# Side-chain changes in a minibinder against a *Lactiplantibacillus plantarum* response regulator

The target was a response regulator from *Lactiplantibacillus plantarum*, possibly a single domain of it.

Target sequence: MKVFISDDQEQQRLWLNDIITAQLEALHFNYELVSVWQPTDVLAAVKDGGGPNLYFLDIVLQREINGIQLACKIRDYDPDGFIVYVTVRDDMIPDTLSAMTTPTGFISKTNMFDKAKFVPEVQRVLQVVKKTVRYVTAIC

Starting binder, 82 residues: NLEELKKIMMKQLKKFVKKLLKKIDKNQGLKFKEIGKKIAKFLQKLLEEMEKVVDPKELMRSYVDIQVDIFDKAAEIIKELQ

Computed backbone of the complex, before any changes:
């Protein structure tokens, strides 16, 4: 399973890489963290197929498309992918749902540098991903 | 507003369950209708609790938690039918 983290702020992106990979390791995911973040580079990597993949997307990206538009385009290539929005724009959560991107969950960045508050939110969404993958494997 | 967010989240959770039931139908055959009825009834109960939520942050956590609860319930039901 490929894991993408799309955030235009390098310090936040590096922090997310550390926290998310630590939780993926603790939960024994078989994954590859892909080092690209820009929407065009993410889409290029997703066109290879090999889903379902896991995407942590900020809504506000300082690029030609935002994270909701990126999620819509990802769905063209990865219909079963796990989309998790990680953002300060809690006011845009209705738009993620109205765009029918079928998000797995939402994580607020408000306390992202406080591990005691942020790690549980990452774990919560990863439980959905883990149970989905385990459940599909058990049924199939 | 909060009521519109709840309505949209509930629609997405119903779509999530429909997708899950399609995977069950594909692999479980004979008992999928019974499994589907039980999961749909359980989802309705969870959505009734979600309707009572007044805090937007708690609502976002509930959206994620309901997905986990649905998986756990589905696993319980399938185990009982084996």
């Amino acid at each position: 399973m490929k894991v993408f983290i799309s955030d235009d702020q390098e310090q936040q992106r590096l922090w997310l890489n550390d926290i998310i990979t630590a939780q993926l390791e603790a939960l024994h995911f078989n994954y590859e963290l892909v080092s690209v973040w820009q929407p065009t580079d993410v889409l290029a990597a997703v066109k290879d197929g090999g889903g379902p993949n896991l995407y942590f997307l900020d809504i506000v990206l300082q690029r030609e498309i935002n994270g909701i538009q990126l999620a819509c385009k990802i769905r063209d290539y990865d219909p079963d992918g796990f989309i998790v929005y990680v953002t300060v724009r809690d006011d845009m959560i209705p738009d993620t749902l109205s765009a029918m991107t079928t998000p797995t969950g939402f994580i607020s960045k408000t306390n992202m540098f406080d591990k005691a508050k942020f790690v549980p939110e990452v774990q919560r969404v990863l439980q959905v991903v883990k149970k989905t993958v385990r459940y599909v494997t058990a049924i199939c | 507003n909060l009521e519109e967010l709840k309505k949209i989240m509930m629609k997405q959770l119903k779509k999530f369950v429909k997708k899950l039931l399609k995977k069950i139908d594909k692999n479980q055959g004979l008992k999928f209708k019974e499994i589907g009825k039980k999961i749909a009834k359980f989802l309705q109960k969870l959505l009734e609790e979600m309707e009572k939520v007044v805090d937007p942050k708690e609502l976002m956590r509930s959206y994620v938690d309901i997905q986990v609860d649905i998986f756990d319930k589905a696993a319980e039901i399938i185990k009982e039918l084996q």

The target site comprised a hydrophobic patch around P94 and L97, the loop from M100 to T104, and a helix bearing R124, K131, R134 and Y135. The binder met it with helices 1 and 3. All structures and binding effects here came from prediction, and none from experiment.

## Step 1: Y63A + V64I + V68I + I78M

Binder Y63 touched target L97 and F106 and hydrogen-bonded to the P103 backbone, while the other three residues lay along the target helix. The set was predicted to be tolerated, without gain, and was not kept. A63 made no lasting contact, and binder Q12 and Q67 lost their hydrogen bonds. New packing elsewhere may have compensated.

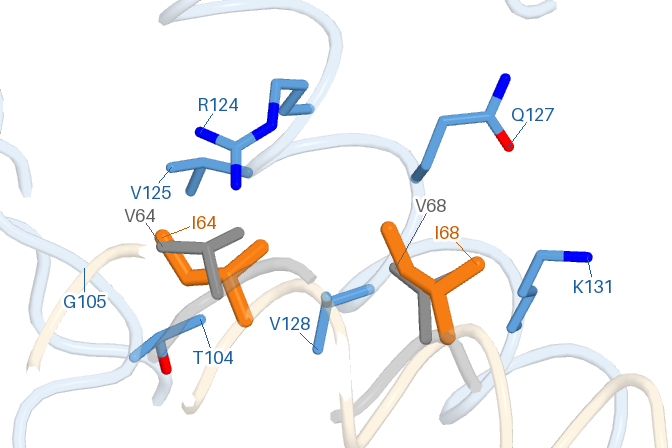
V64I and V68I near target R124 and V128, with old side chains gray, new ones orange and target residues blue. Dashes in these pictures mark polar contacts in a single prediction; some don't hold up in repeat predictions, and the text doesn't count them.

## Step 2: F71Q

Binder F71 rested against target K131, T132 and Y135. Glutamine was predicted to be tolerated, and the starting design stayed. The binder shifted and Q71 retained only target Y135, suggesting that the ring was dispensable.

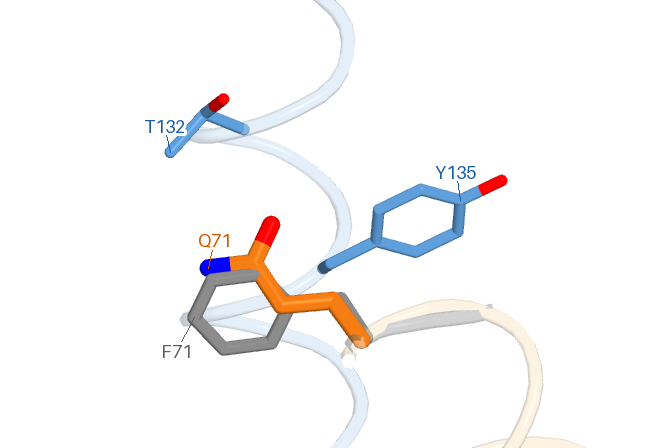
F71Q near target T132 and Y135, with the old binder laid onto the new pose.

## Step 3: K15A + V64A + D65R + Q67E

Binder K15 touched target M100, V64 touched R124 and V125, D65 paired with R124, and Q67 hydrogen-bonded to the T104 backbone. Changing all four was predicted to be severely damaging. No reliable binding pose emerged. Repulsion between binder R65 and target R124 was one possible cause.

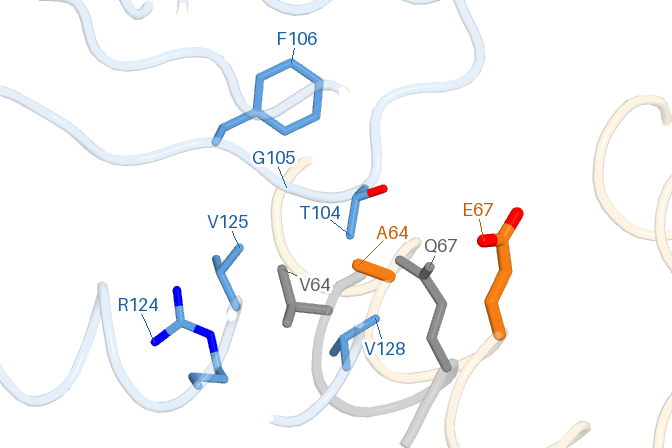
V64A and Q67E near target T104, R124 and V128.

## Step 4: L5V + Y63R + F71M + A75V

Binder L5 touched target P94, Y63 and F71 provided aromatic packing, and A75 had no stable partner. This set was predicted to be highly damaging, and the binder could not be placed with confidence. A charge beside target L97 and F106 may have contributed.

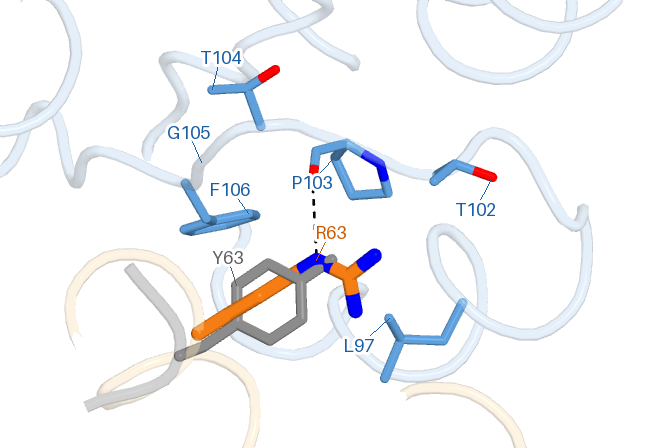
Y63R near target L97, P103 and F106.

## Step 5: A75D

Binder A75, which made no lasting target contact, was next changed alone. Aspartate was predicted to be advantageous, giving a new best design so far. It formed a salt bridge with target R134, and both hydrogen-bonded to and packed against Y135. The carboxylate apparently reached partners that a methyl group could not use.

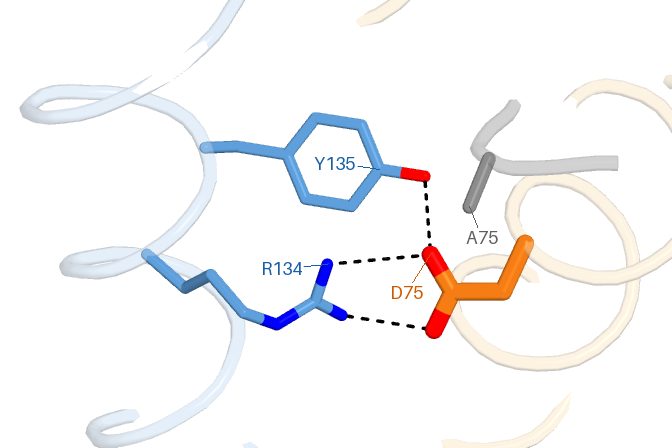
A75D near target R134 and Y135.

## Step 6: Q12N + K15V + K23Y + V68T

Binder Q12 lay against target L97 and V68 against K131, while K15 and K23 only grazed M100 and V136, respectively. Together the changes were predicted to be advantageous, and all were kept. N12 hydrogen-bonded to the target backbone at L97 and T102, and V15 touched T102. Y23 hydrogen-bonded to target D80 and leaned on V136, while T68 stayed on K131. The shorter amide may have fitted the loop better, though no change could be credited alone.

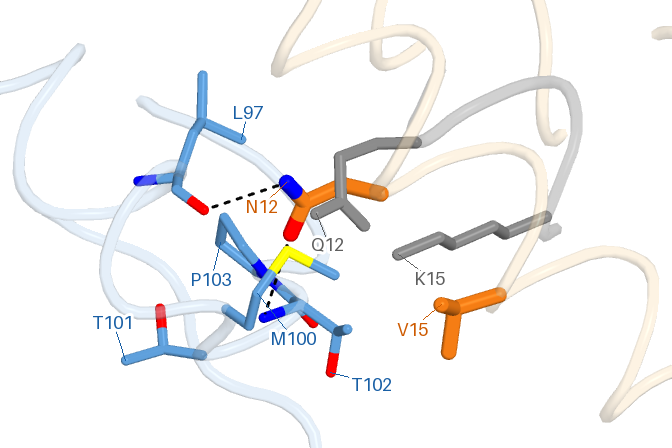
Q12N and K15V near target L97, M100 and T102.

## Step 7: I8A + V15R

Binder I8 contacted target P94 and L97, and V15 contacted T102. The pair was predicted to be tolerated but was not adopted. A8 kept only target L97, and R15 skimmed M100. A new salt bridge from binder K19 to target D80 perhaps offset the losses.

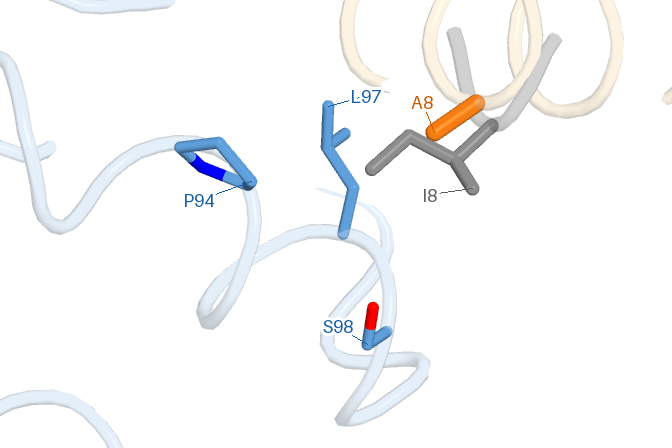
I8A near target P94, L97 and S98.

## Step 8: L20V + D75M

Binder L20 touched target Y135, and D75 engaged R134 and Y135. Their replacement was predicted to be tolerated, leaving the best design so far unchanged. V20 still met target Y135, and M75 lay against Y135 and A138. Nonpolar packing seemed able to stand in for the salt bridge.

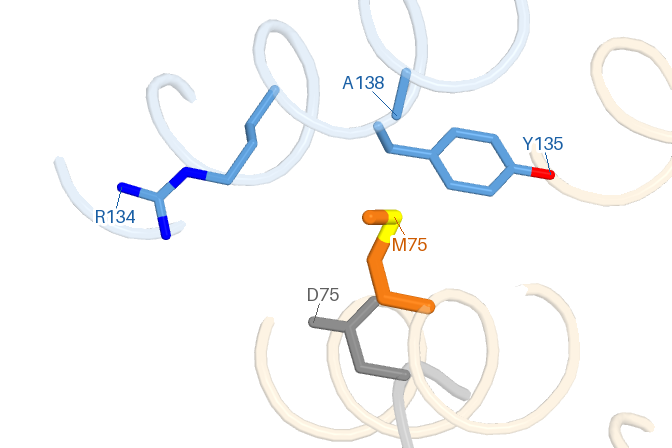
D75M near target R134, Y135 and A138.

## Step 9: I8F + M60F + R61E + Q67R

Binder I8 sat on target P94 and L97, M60 on I93, R61 paired with E121, and Q67 bonded to the T104 backbone. The combination was predicted to be severely damaging and yielded no dependable pose. Crowding by larger side chains or repulsion from target E121 could have been responsible.

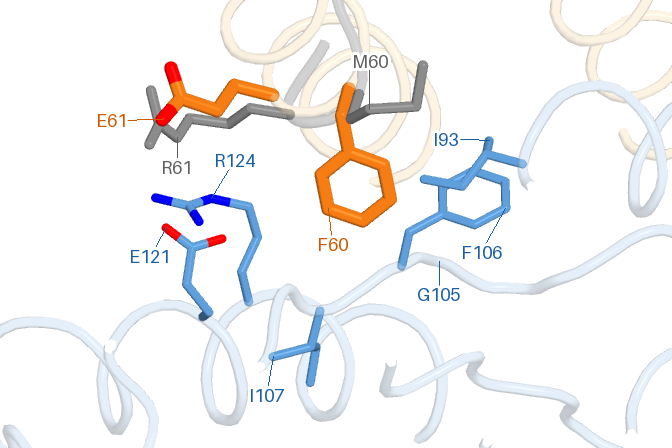
M60F and R61E near target I93, E121 and R124, with the variant laid onto the earlier design's pose.

## Step 10: Y63E

Binder Y63 nestled against target L97, P103 and F106 and bonded to the P103 backbone. This single change was predicted to be strongly damaging. E63 held no stable contact, and several helix 1 contacts vanished. Since alanine had been tolerated in step 1, placing charge in a nonpolar spot probably mattered more than losing the ring.

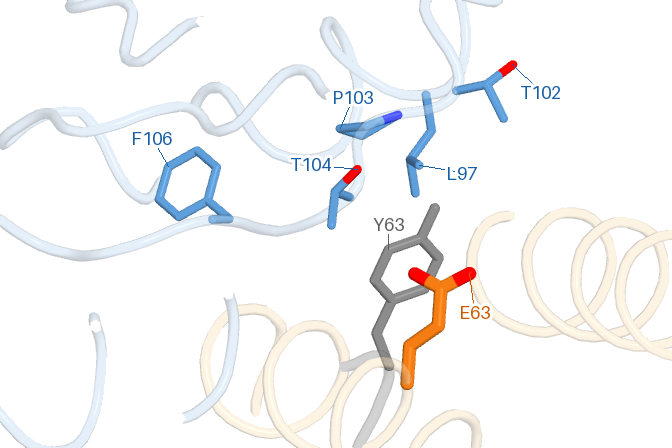
Y63E near target L97, P103 and F106.

## Step 11: L5K + V64I

Binder L5 touched target P94, and V64 touched R124 and V125. Predicted to be damaging, the pair was dropped. Both positions kept their partners and I64 added target G105, but binder I8 lost P94. With V64I tolerated in step 1, lysine beside the hydrophobic patch was the likelier, though unproven, cause.

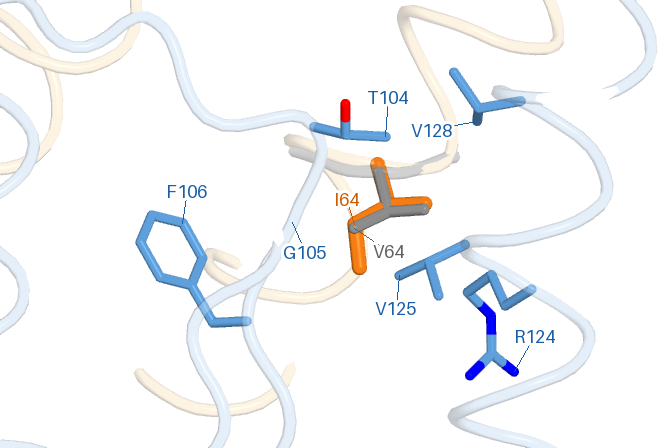
V64I near target G105, R124 and V125.

## Step 12: N27R + Y63H

Binder N27 lacked a regular partner, whereas Y63 contacted target L97, P103 and F106. These changes were predicted to be damaging. R27 reached target A138 and I139. H63 kept the backbone bond but lost target L97, and binder Y23 lost its bond to target D80. Those losses may have outweighed the gain.

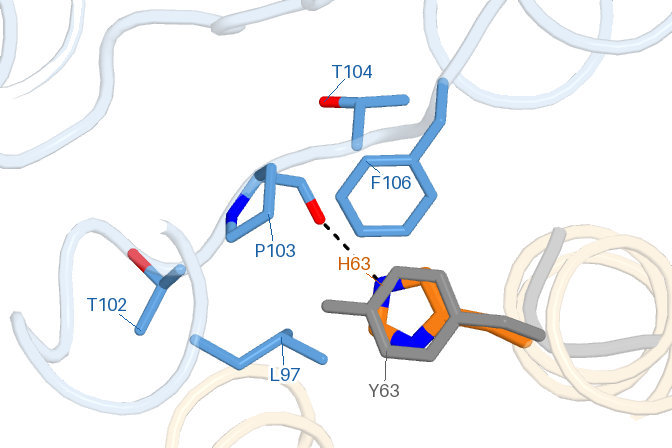
Y63H near target L97, P103 and F106.

## Step 13: I8L + N27I

Binder I8 lay on target P94 and L97, and N27 remained unengaged. The pair was predicted to be advantageous and was carried forward. L8 added target S98, and I27 settled against I139. Either or both may have helped by extending the packing along helix 1.

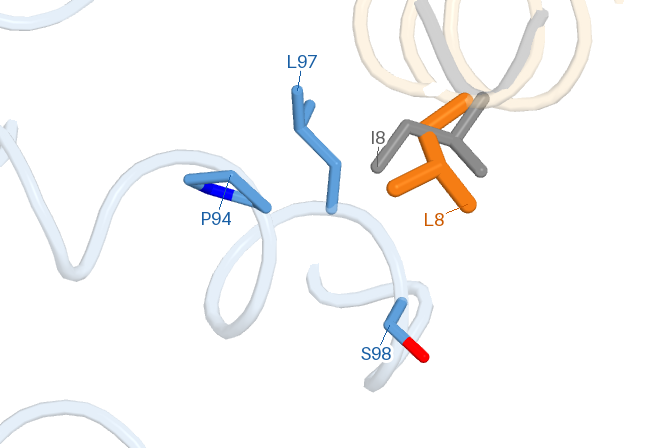
I8L near target P94, L97 and S98.

## Step 14: K33P + M50L

Binder K33 and M50, in helix 2, had no lasting target contacts. The changes were predicted to be tolerated and were not retained. Neither new residue engaged the target, which likely explained the neutral result.

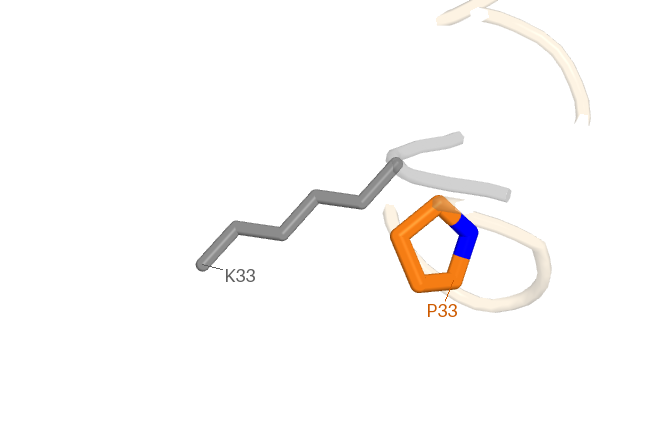
K33P, with no target residue near enough to draw.

## Step 15: F71Q

Binder F71 still lay against target K131, T132 and Y135. Glutamine was again predicted to be tolerated, and phenylalanine stayed. This time Q71 hydrogen-bonded to target T132 and the V128 backbone, apparently an even trade for aromatic packing.

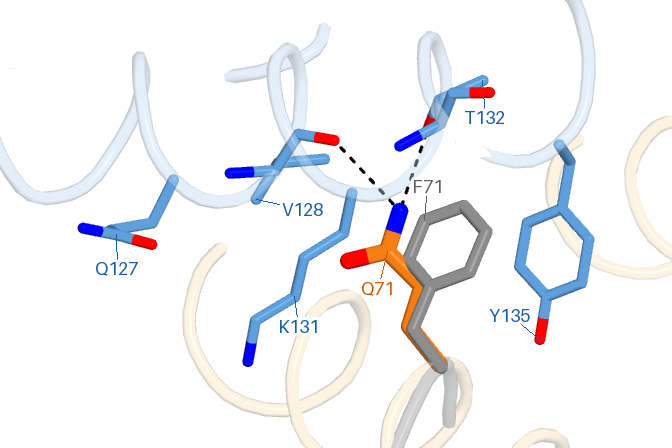
F71Q near target V128, K131 and T132.

## Step 16: L5E + L8A + Y23F + A74G

Binder L5 and L8 covered the patch around target P94, Y23 bonded to target D80, and A74 brushed Y135. The set was predicted to be damaging. E5 stayed on target P94, A8 kept only L97, F23 lost the hydrogen bond, and G74 made no stable contact. Several small costs may have added up.

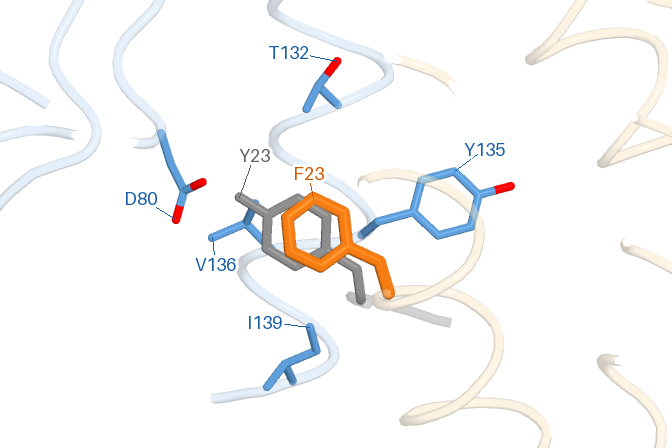
Y23F near target D80, V136 and I139.

## Step 17: L8E + Y63Q + F71Y + D75P

Binder L8 and Y63 shared target L97, F71 touched Y135, and D75 paired with R134. The result was predicted to be severely damaging. Y71 gained a bond to target T132, but E8 lost P94, and binder Q63 and P75 made only glancing contacts. Charge on the hydrophobic patch and proline within helix 3 were both plausible causes.

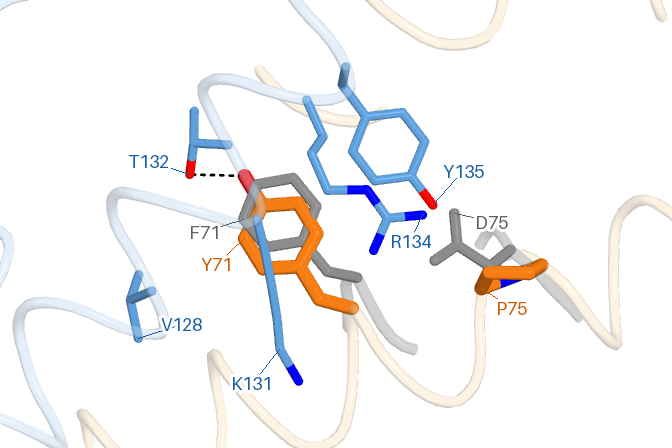
F71Y and D75P near target T132, R134 and Y135.

## Final design: I8L + Q12N + K15V + K23Y + N27I + V68T + A75D

The best design overall combined steps 5, 6 and 13 and was predicted to be far better than the start, with a confidently modelled interface.

Final sequence: NLEELKKLMMKNLKVFVKKLLKYIDKIQGLKFKEIGKKIAKFLQKLLEEMEKVVDPKELMRSYVDIQTDIFDKADEIIKELQ

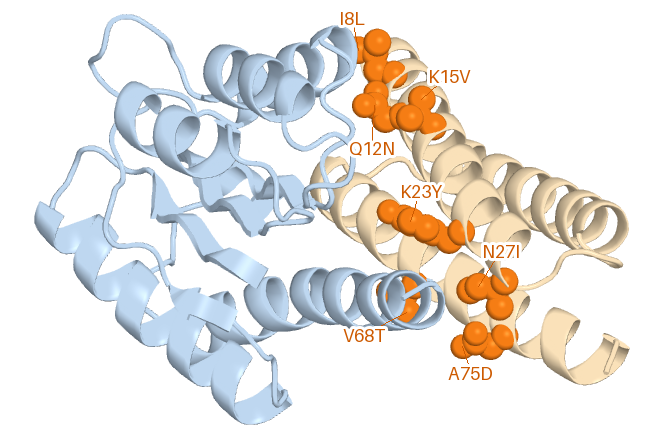
The final complex, with the target pale blue, the binder pale orange and side chains that differ from the start as orange spheres.

## What the predictions favored

On binder helix 1, the predictions favored leucines at 5 and 8 against the patch around target P94, and asparagine at 12 for backbone hydrogen bonds. Valine at 15 met target T102, tyrosine at 23 reached target D80, and isoleucine at 27 covered target I139. The changes here arrived in groups, so their individual worth remained uncertain.

On binder helix 3, tyrosine at 63 suited target L97 and P103, and acids at 65, 72 and 75 matched target R124, K131 and R134. Only A75D was isolated as a gain. Position 71 accepted phenylalanine or glutamine.

The clearest thing to avoid was charge at binder position 63, especially glutamate. The predictions also disfavored combinations that put charge at 5, 8 or 67, reversed it at 61 or 65, or placed proline at 75.